# Mutating a nanobody against a Reyranella sigma factor

The target is a sigma factor from Reyranella, or possibly one domain of it. Sigma factors direct bacterial RNA polymerase to promoters. The site in question is mostly helical, with a short stretch of loop, and mixes hydrophobic, polar and charged side chains.

Target sequence: MTISSIALPAAPTPALCRQWYERHDISAAVGLARRHRQLVVDIAASYAANGRPCSDLIAEGQVGLMRAICRFDPDGGFCFEVCAALHVHAAIFDRVRGRAG

Starting nanobody (VHH), 125 residues: EVQLVESGGGLVQPGGSLRLSCAASGVTGDIYVMGWFRQAPGKGREFVATHISLGSFRRTNYADSVKGRFTISRDNAGNSVYLQMNSLRAEDTAVYYCLFIGELRTLDLEEYSYWGQGTQVTVSS

Predicted complex (target, then binder):
Amino acid sequence: MTISSIALPAAPTPALCRQWYERHDISAAVGLARRHRQLVVDIAASYAANGRPCSDLIAEGQVGLMRAICRFDPDGGFCFEVCAALHVHAAIFDRVRGRAG
Amino acid sequence: EVQLVESGGGLVQPGGSLRLSCAASGVTGDIYVMGWFRQAPGKGREFVATHISLGSFRRTNYADSVKGRFTISRDNAGNSVYLQMNSLRAEDTAVYYCLFIGELRTLDLEEYSYWGQGTQVTVSS
Repeated sequence: MTISSIALPAAPTPALCRQWYERHDISAAVGLARRHRQLVVDIAASYAANGRPCSDLIAEGQVGLMRAICRFDPDGGFCFEVCAALHVHAAIFDRVRGRAG
Repeated sequence: EVQLVESGGGLVQPGGSLRLSCAASGVTGDIYVMGWFRQAPGKGREFVATHISLGSFRRTNYADSVKGRFTISRDNAGNSVYLQMNSLRAEDTAVYYCLFIGELRTLDLEEYSYWGQGTQVTVSS
């Protein structure tokens, strides 16, 4: 058994979401998480005072991203990136506010 | 309470242009997402374009089917979003809905999501 080393997960984001949603294909979830790693960093940076997020903010954002992957309904009308951005933001915001809410 | 007022739909010939507008009223906090979705008869609601604004993070996204032809823009002062639609094709025929997602205080996105009533766009010769 050989994993393709040339054609990285080239499937578009909607296809990866469908594979995960319908089959719980772990490679699709990993692909989604990897593809949106920079999204997590960028959002975390927007809430850092110097624009350089600490590892705690990035870790919280990654939890948010995984929650988005698990909860995303590809038939719900939203694109994945909206769902991901909002869940990442919510996770980071809760951390920054000291879980007051 | 947040209310969305859509305008700009209508009948247009293939290759023509339309500009959709959506104005929000009653917004008291930040608007995180402003966007456009569409639904053709007998189909599910389809993503068209979004503008995401979270703190200093800004990002626009387009469905592949509309890239290069449609442009989303935002008037921050008026809490309005626009969709400039150029080079229209028959497959763009749909009801177009605007979407606002405001400041989240919980993880229940539906509680902070607001949809317009829709405006019909018909592309026909």

All the structures and binding effects described here are predicted by computer, and none has been measured. Residues are numbered sequentially along each chain, with no antibody numbering scheme.

Each candidate adds mutations to the working design, the best nanobody so far. At first that is the starting sequence, which cannot be placed reliably on the target.

## Candidate 1: p.Asp30Ser, p.Leu54Ile and p.Leu107Tyr

One mutation in each binding loop, p.Asp30Ser in CDR1, p.Leu54Ile in CDR2 and p.Leu107Tyr in CDR3, leaves predicted binding about the same. There is still no dependable complex, and so no contacts to compare. The starting sequence stays.

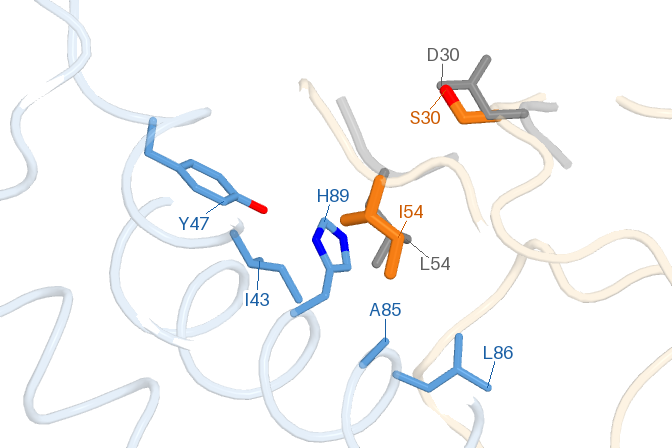
Mutations p.Leu54Ile and p.Asp30Ser, with old side chains in gray, new ones in orange, and target Ile43, Tyr47, Ala85, Leu86 and His89 in blue. In every panel, a dashed line is a polar contact in that particular model; the text goes by what most predictions agree on, which may be fewer bonds.

## Candidate 2: p.Tyr32Leu, p.Gly55Ile and p.Leu107Tyr

Combining p.Tyr32Leu in CDR1, p.Gly55Ile in CDR2 and p.Leu107Tyr in CDR3 is predicted to strengthen binding. A defined complex now appears. Binder Leu32 rests on target Leu86, and binder Ile55 meets target Ser46, Tyr47 and His89. Binder Tyr107 lies against target His87 and Ala90 and hydrogen-bonds to target Asp94.

Isoleucine offers packing surface that glycine lacks, and tyrosine adds a hydroxyl, but no single mutation can take the credit. All three enter the working design.

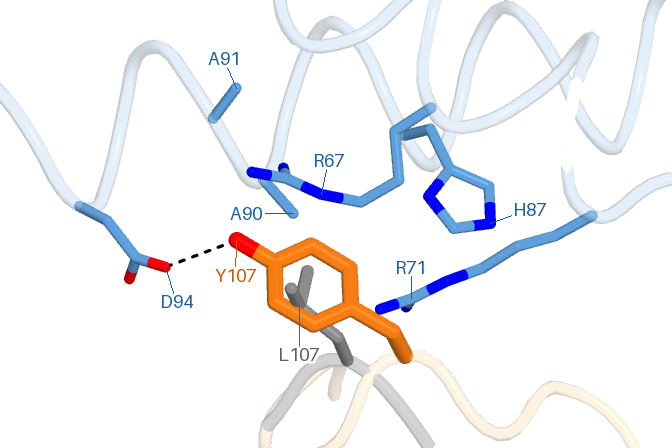
Mutation p.Leu107Tyr with target Arg67, Arg71, His87, Ala90 and Asp94.

## Candidate 3: p.Leu54Glu and p.Tyr107Asn

With p.Leu54Glu in CDR2 and p.Tyr107Asn in CDR3, the nanobody is predicted to bind far more weakly. Its placement becomes uncertain, and both mutations are dropped.

Binder Leu54 normally sits among target Ile43, Ala85 and His89, a largely nonpolar spot where a carboxylate is probably costly to bury. Asparagine may also be too short to reach target Asp94 as binder Tyr107 does. Either change could be responsible.

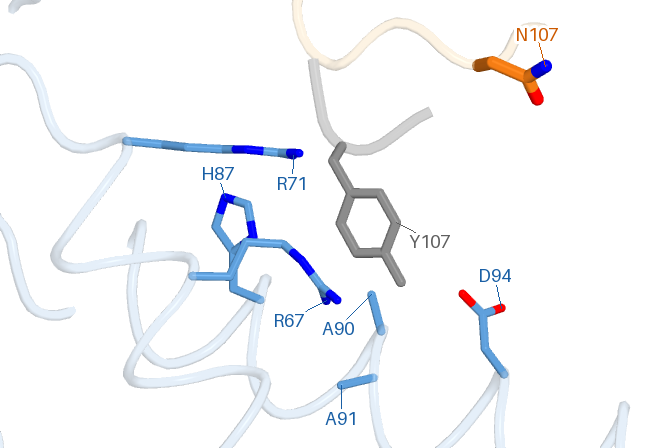
Mutation p.Tyr107Asn, laid onto the earlier design's pose, with target Arg67, Arg71, His87, Ala90 and Asp94.

## Candidate 4: p.Leu104Trp

In CDR3, p.Leu104Trp makes little difference to the score. The leucine touches target Leu86, and the larger tryptophan reaches target His87 too. Meanwhile binder Tyr107 gains contact with target Arg71 but gives up target Ala90 and the hydrogen bond to Asp94. The gains and losses may cancel, and the working design keeps Leu104.

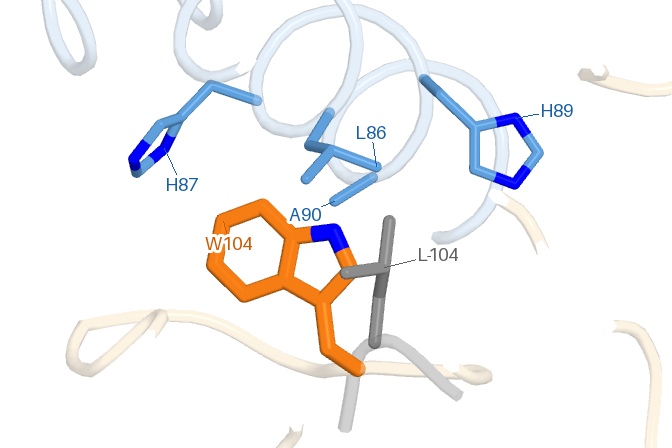
Mutation p.Leu104Trp with target Leu86, His87, His89 and Ala90.

## Candidate 5: p.Val33Gln and p.Ser56Thr

The candidate carrying p.Val33Gln in CDR1 and p.Ser56Thr in CDR2 is far inferior by the score and yields no trustworthy complex. In the working design, Val33 covers target Val82 and Leu86, while Ser56 only grazes target Ser46. A polar amide on that hydrophobic patch is the likelier culprit, though the two changes are not separated. Neither is kept.

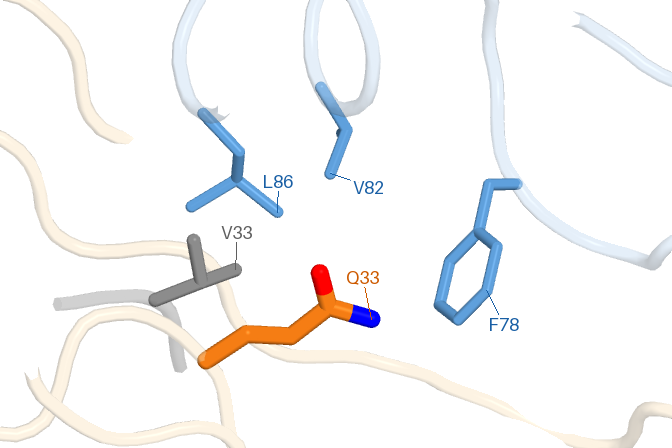
Mutation p.Val33Gln with target Phe78, Val82 and Leu86.

## Candidate 6: p.Ser56Arg

The CDR2 mutation p.Ser56Arg leaves predicted binding essentially unchanged. Where serine brushes target Ser46, arginine presses against it and hydrogen-bonds to the backbone of target Ser46 and Ala48. The cost of ordering a long, well-hydrated side chain may offset these bonds. Serine stays.

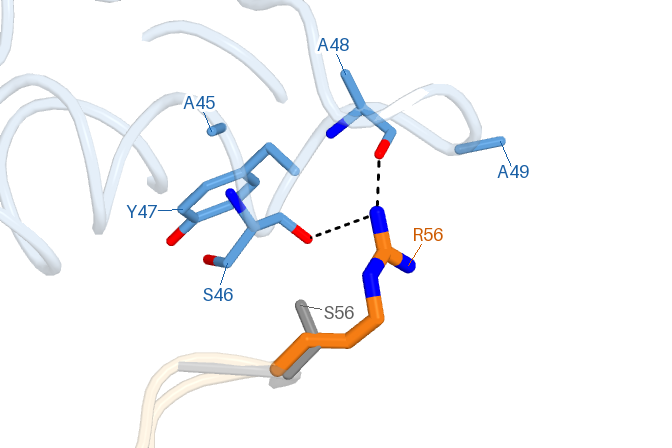
Mutation p.Ser56Arg with the target stretch from Ala45 to Ala49.

## Candidate 7: p.Leu54Pro, p.Ile55Leu and p.Arg59Lys

Three CDR2 mutations, p.Leu54Pro, p.Ile55Leu and p.Arg59Lys, are together predicted to weaken binding sharply. The nanobody no longer docks convincingly, and the set is discarded.

All three replace interface residues: binder Leu54 and Ile55 pack around target Ile43, Tyr47 and His89, and binder Arg59 forms a salt bridge with target Asp42. Proline may distort the loop, leucine branches differently from isoleucine, and lysine keeps the charge with less reach. Their shares of the loss are unknown.

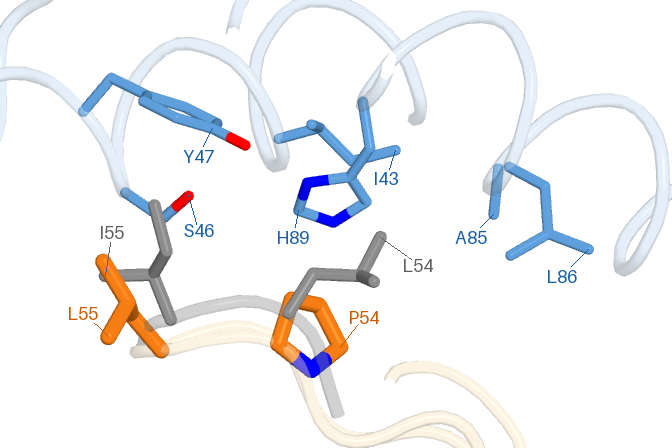
Mutations p.Leu54Pro and p.Ile55Leu with target Ile43, Ser46, Tyr47, Ala85 and His89.

## Candidate 8: p.Leu54Ile

On its own, p.Leu54Ile in CDR2 gives a nanobody predicted to bind more tightly, and it is carried forward. Isoleucine touches the same target residues as leucine, Ile43, Ala85 and His89, while binder Ile55 loses its contact with His89.

These contacts do not explain the gain, though branching closer to the backbone may improve the fit. The same mutation brings no evident benefit in candidate 1, so it may need an established interface around it.

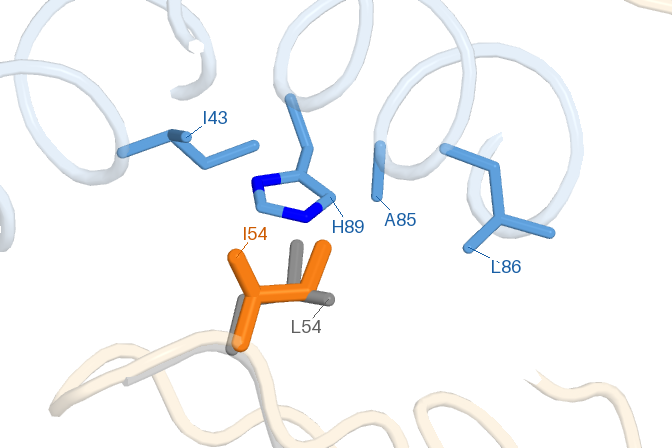
Mutation p.Leu54Ile with target Ile43, Ala85, Leu86 and His89.

## Candidate 9: p.Tyr112Asn and p.Ser113Thr

Adding p.Tyr112Asn and p.Ser113Thr near the end of CDR3 makes the candidate superior by the score, and both join the working design. Binder position 112 has no lasting target contact before or after, and position 113 only skims target Phe78 in either form.

Elsewhere, binder Leu104 gains contact with target His87, and binder Leu109 with target Phe78. That suggests one or both mutations act indirectly, by changing how the loop settles.

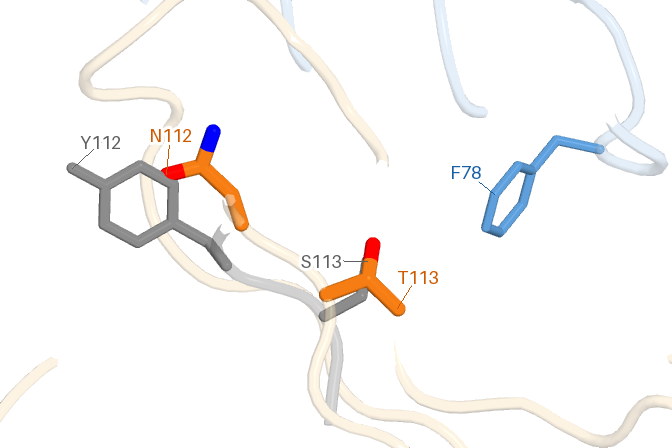
Mutations p.Ser113Thr and p.Tyr112Asn with target Phe78.

## Candidate 10: p.Glu103Ile

The CDR3 mutation p.Glu103Ile is predicted to weaken binding greatly, leaving no reliable binding orientation. Binder Glu103 hydrogen-bonds to target His89, which an isoleucine side chain cannot do. The lost charge or an altered loop shape may matter as much as that bond. Glutamate is retained.

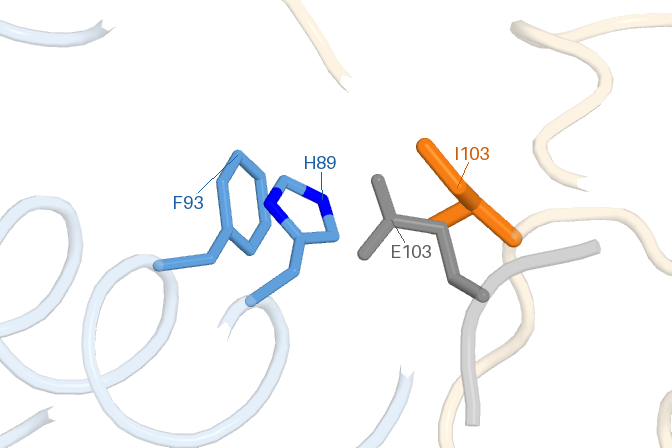
Mutation p.Glu103Ile, laid onto the earlier design's pose, with target His89 and Phe93.

## Candidate 11: p.Ile54Leu, p.Ile55Gly and p.Tyr107Leu

Restoring three starting residues through p.Ile54Leu, p.Ile55Gly and p.Tyr107Leu produces a candidate far inferior by the score, so the working design stands.

Binder Leu54 keeps target Ala85 and His89, adding contact with target Ile43 and a backbone hydrogen bond to Ser46. Binder Gly55, however, scarcely reaches target Tyr47, where isoleucine covers both Ser46 and Tyr47. Binder Leu107 keeps its packing partners but lacks the hydrogen bond to target Asp94. These losses plausibly outweigh the new contacts.

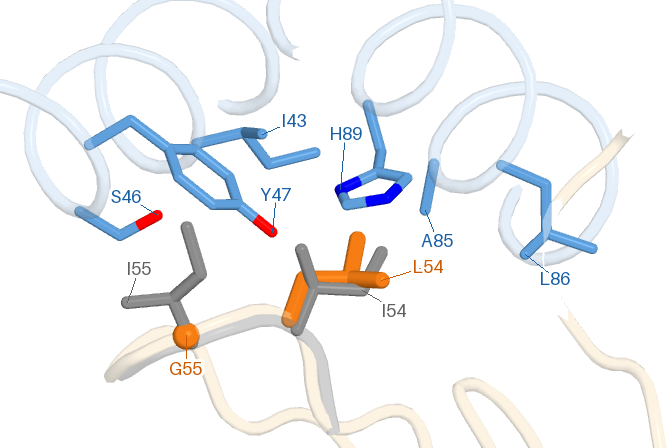
Mutations p.Ile54Leu and p.Ile55Gly with target Ile43, Ser46, Tyr47, Ala85 and His89.

## Candidate 12: p.Tyr107Leu

With p.Tyr107Leu alone in CDR3, the nanobody is predicted to bind more weakly. Leucine still meets target Arg67 and His87, but loses target Arg71 and the hydrogen bond to Asp94. New contacts from binder Leu32 to target His89 and from binder Ile54 to target Ile43 do not compensate.

Tyrosine's ring and hydroxyl seem better suited to this polar area, and it stays. The drop is smaller than in candidate 11, implying that the CDR2 changes there also cost something.

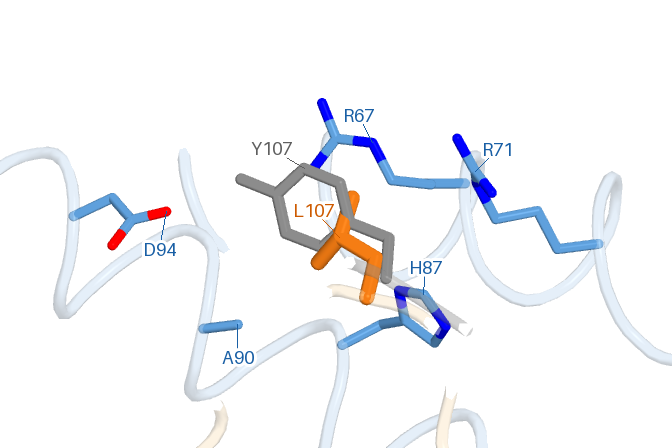
Mutation p.Tyr107Leu with target Arg67, Arg71, His87, Ala90 and Asp94.

## Candidate 13: p.Ser56Tyr

Back in CDR2, p.Ser56Tyr is predicted to weaken binding and is not adopted. Serine's glancing contact with target Ser46 becomes packing plus a backbone hydrogen bond. Binder Phe57 and Tyr107 also gain backbone hydrogen bonds, to target Ser46 and Arg71 respectively. The contacts do not account for the decline, although the bulky ring might strain the loop.

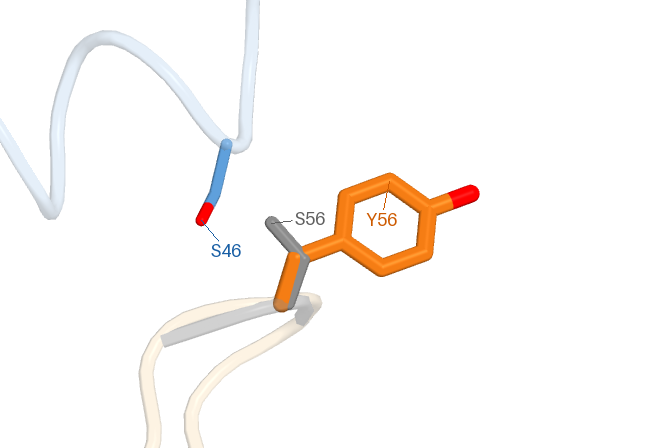
Mutation p.Ser56Tyr with target Ser46.

## Candidate 14: p.Thr106Asp

Introducing p.Thr106Asp in CDR3 is predicted to strengthen binding, and the result becomes the working design. Threonine has no consistent target contact, whereas binder Asp106 and its neighbor Tyr107 each make a backbone hydrogen bond to target Arg71. Tyr107 also stops packing against target Arg71 and His87.

A negative charge may help settle the loop near the positive arginine, though no salt bridge appears.

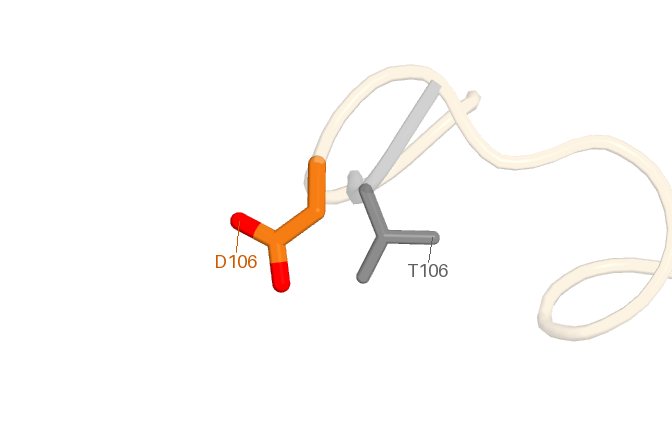
Mutation p.Thr106Asp, with no target residue close enough to be drawn.

## Candidate 15: p.Ile55Val, p.Leu104Met and p.Asp108Tyr

The combination of p.Ile55Val in CDR2 with p.Leu104Met and p.Asp108Tyr in CDR3 is inferior by the score and is set aside. Binder Val55 still meets target Ser46 and Tyr47, binder Met104 still meets target Leu86 and His87, and binder position 108 remains at the fringe of target Arg71.

Unchanged partners leave the cause open. Valine's smaller surface, methionine's flexibility or the loss of a negative charge near the arginine could each contribute.

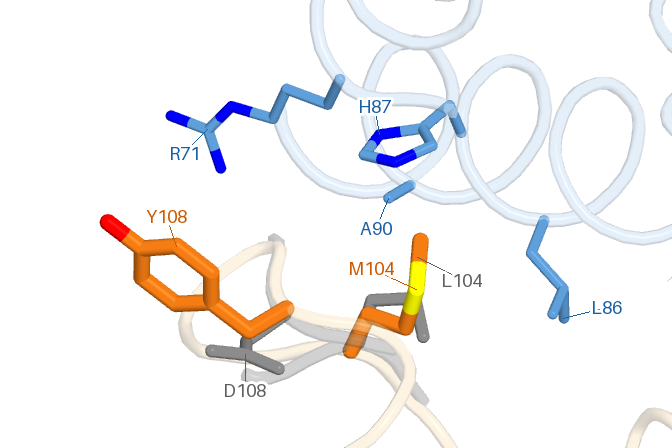
Mutations p.Leu104Met and p.Asp108Tyr with target Arg71, Leu86, His87 and Ala90.

## Candidate 16: p.Gly29Ser and p.Gly102Pro

Pairing p.Gly29Ser in CDR1 with p.Gly102Pro in CDR3 leaves the score about level, and neither is carried forward. Binder position 29 has no stable target contact either way, and proline loses glycine's faint touch on target Leu86.

Binder Leu32, Asn61 and Tyr107 gain contacts with target His89, Glu81 and Arg71 respectively, while binder Glu103 loses its hydrogen bond to His89. Since that loss is tolerated here, the bond alone may not explain candidate 10.

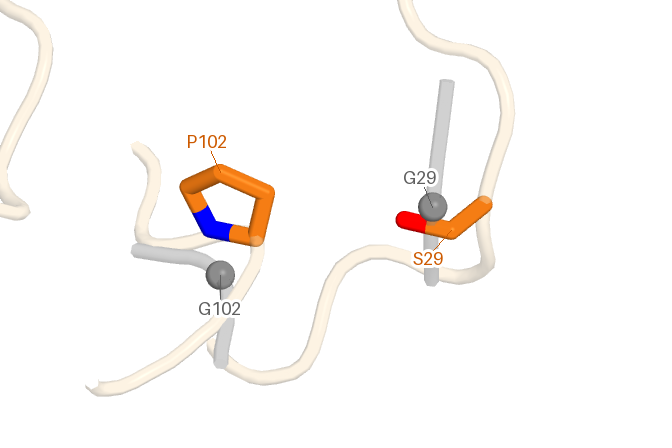
Mutations p.Gly102Pro and p.Gly29Ser, with no target residue near enough to be drawn.

## The final design

Candidate 14 is the best overall, far superior to the start by the score and with a confidently predicted interface. It carries p.Tyr32Leu, p.Leu54Ile, p.Gly55Ile, p.Thr106Asp, p.Leu107Tyr, p.Tyr112Asn and p.Ser113Thr.

Final sequence: EVQLVESGGGLVQPGGSLRLSCAASGVTGDILVMGWFRQAPGKGREFVATHISIISFRRTNYADSVKGRFTISRDNAGNSVYLQMNSLRAEDTAVYYCLFIGELRDYDLEENTYWGQGTQVTVSS

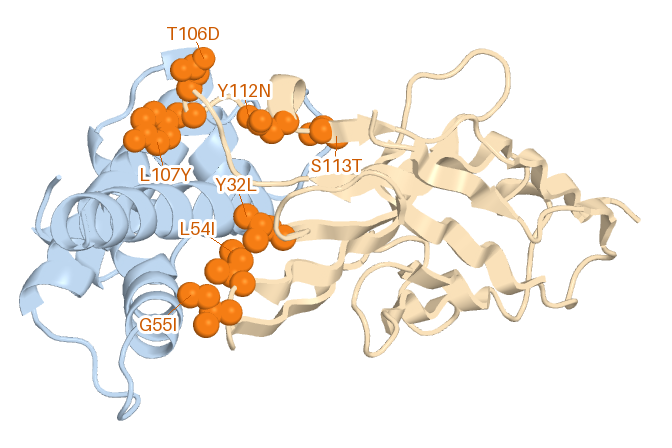
The whole final complex, with the target in pale blue, the binder in pale orange and side chains that differ from the start as orange spheres.

## What this target wants from a binder

The predictions favor a hydrophobic center. Binder Leu32, Val33, Ile52, Ile101 and Leu104 cover the target helix around Val82, Ala85 and Leu86, while binder Phe37, Leu99, Ile101 and Leu109 gather around target Phe78. In CDR2, isoleucine is the favored residue at position 54, against target Ala85 and His89. The best designs also have it at 55, against target Ser46 and Tyr47.

Around that center, they favor matched polar groups: binder Tyr107 reaching target Asp94, binder Glu103 beside target His89, and binder Asp106 near target Arg71. Binder Arg59 forms salt bridges with target Asp42 and Glu81, though it is never tested alone. Binder Asn112 and Thr113 are favored as a pair, perhaps for loop shape.

The predictions argue against replacing binder Glu103 or Tyr107 with aliphatic residues, and against tyrosine at 56, where serine suffices. On the weaker evidence of combined mutations, they also disfavor a polar residue at 33 and a charge or proline at 54. Extra contacts alone are a poor guide, since the larger side chains at 56 and 104 add them without improving predicted binding.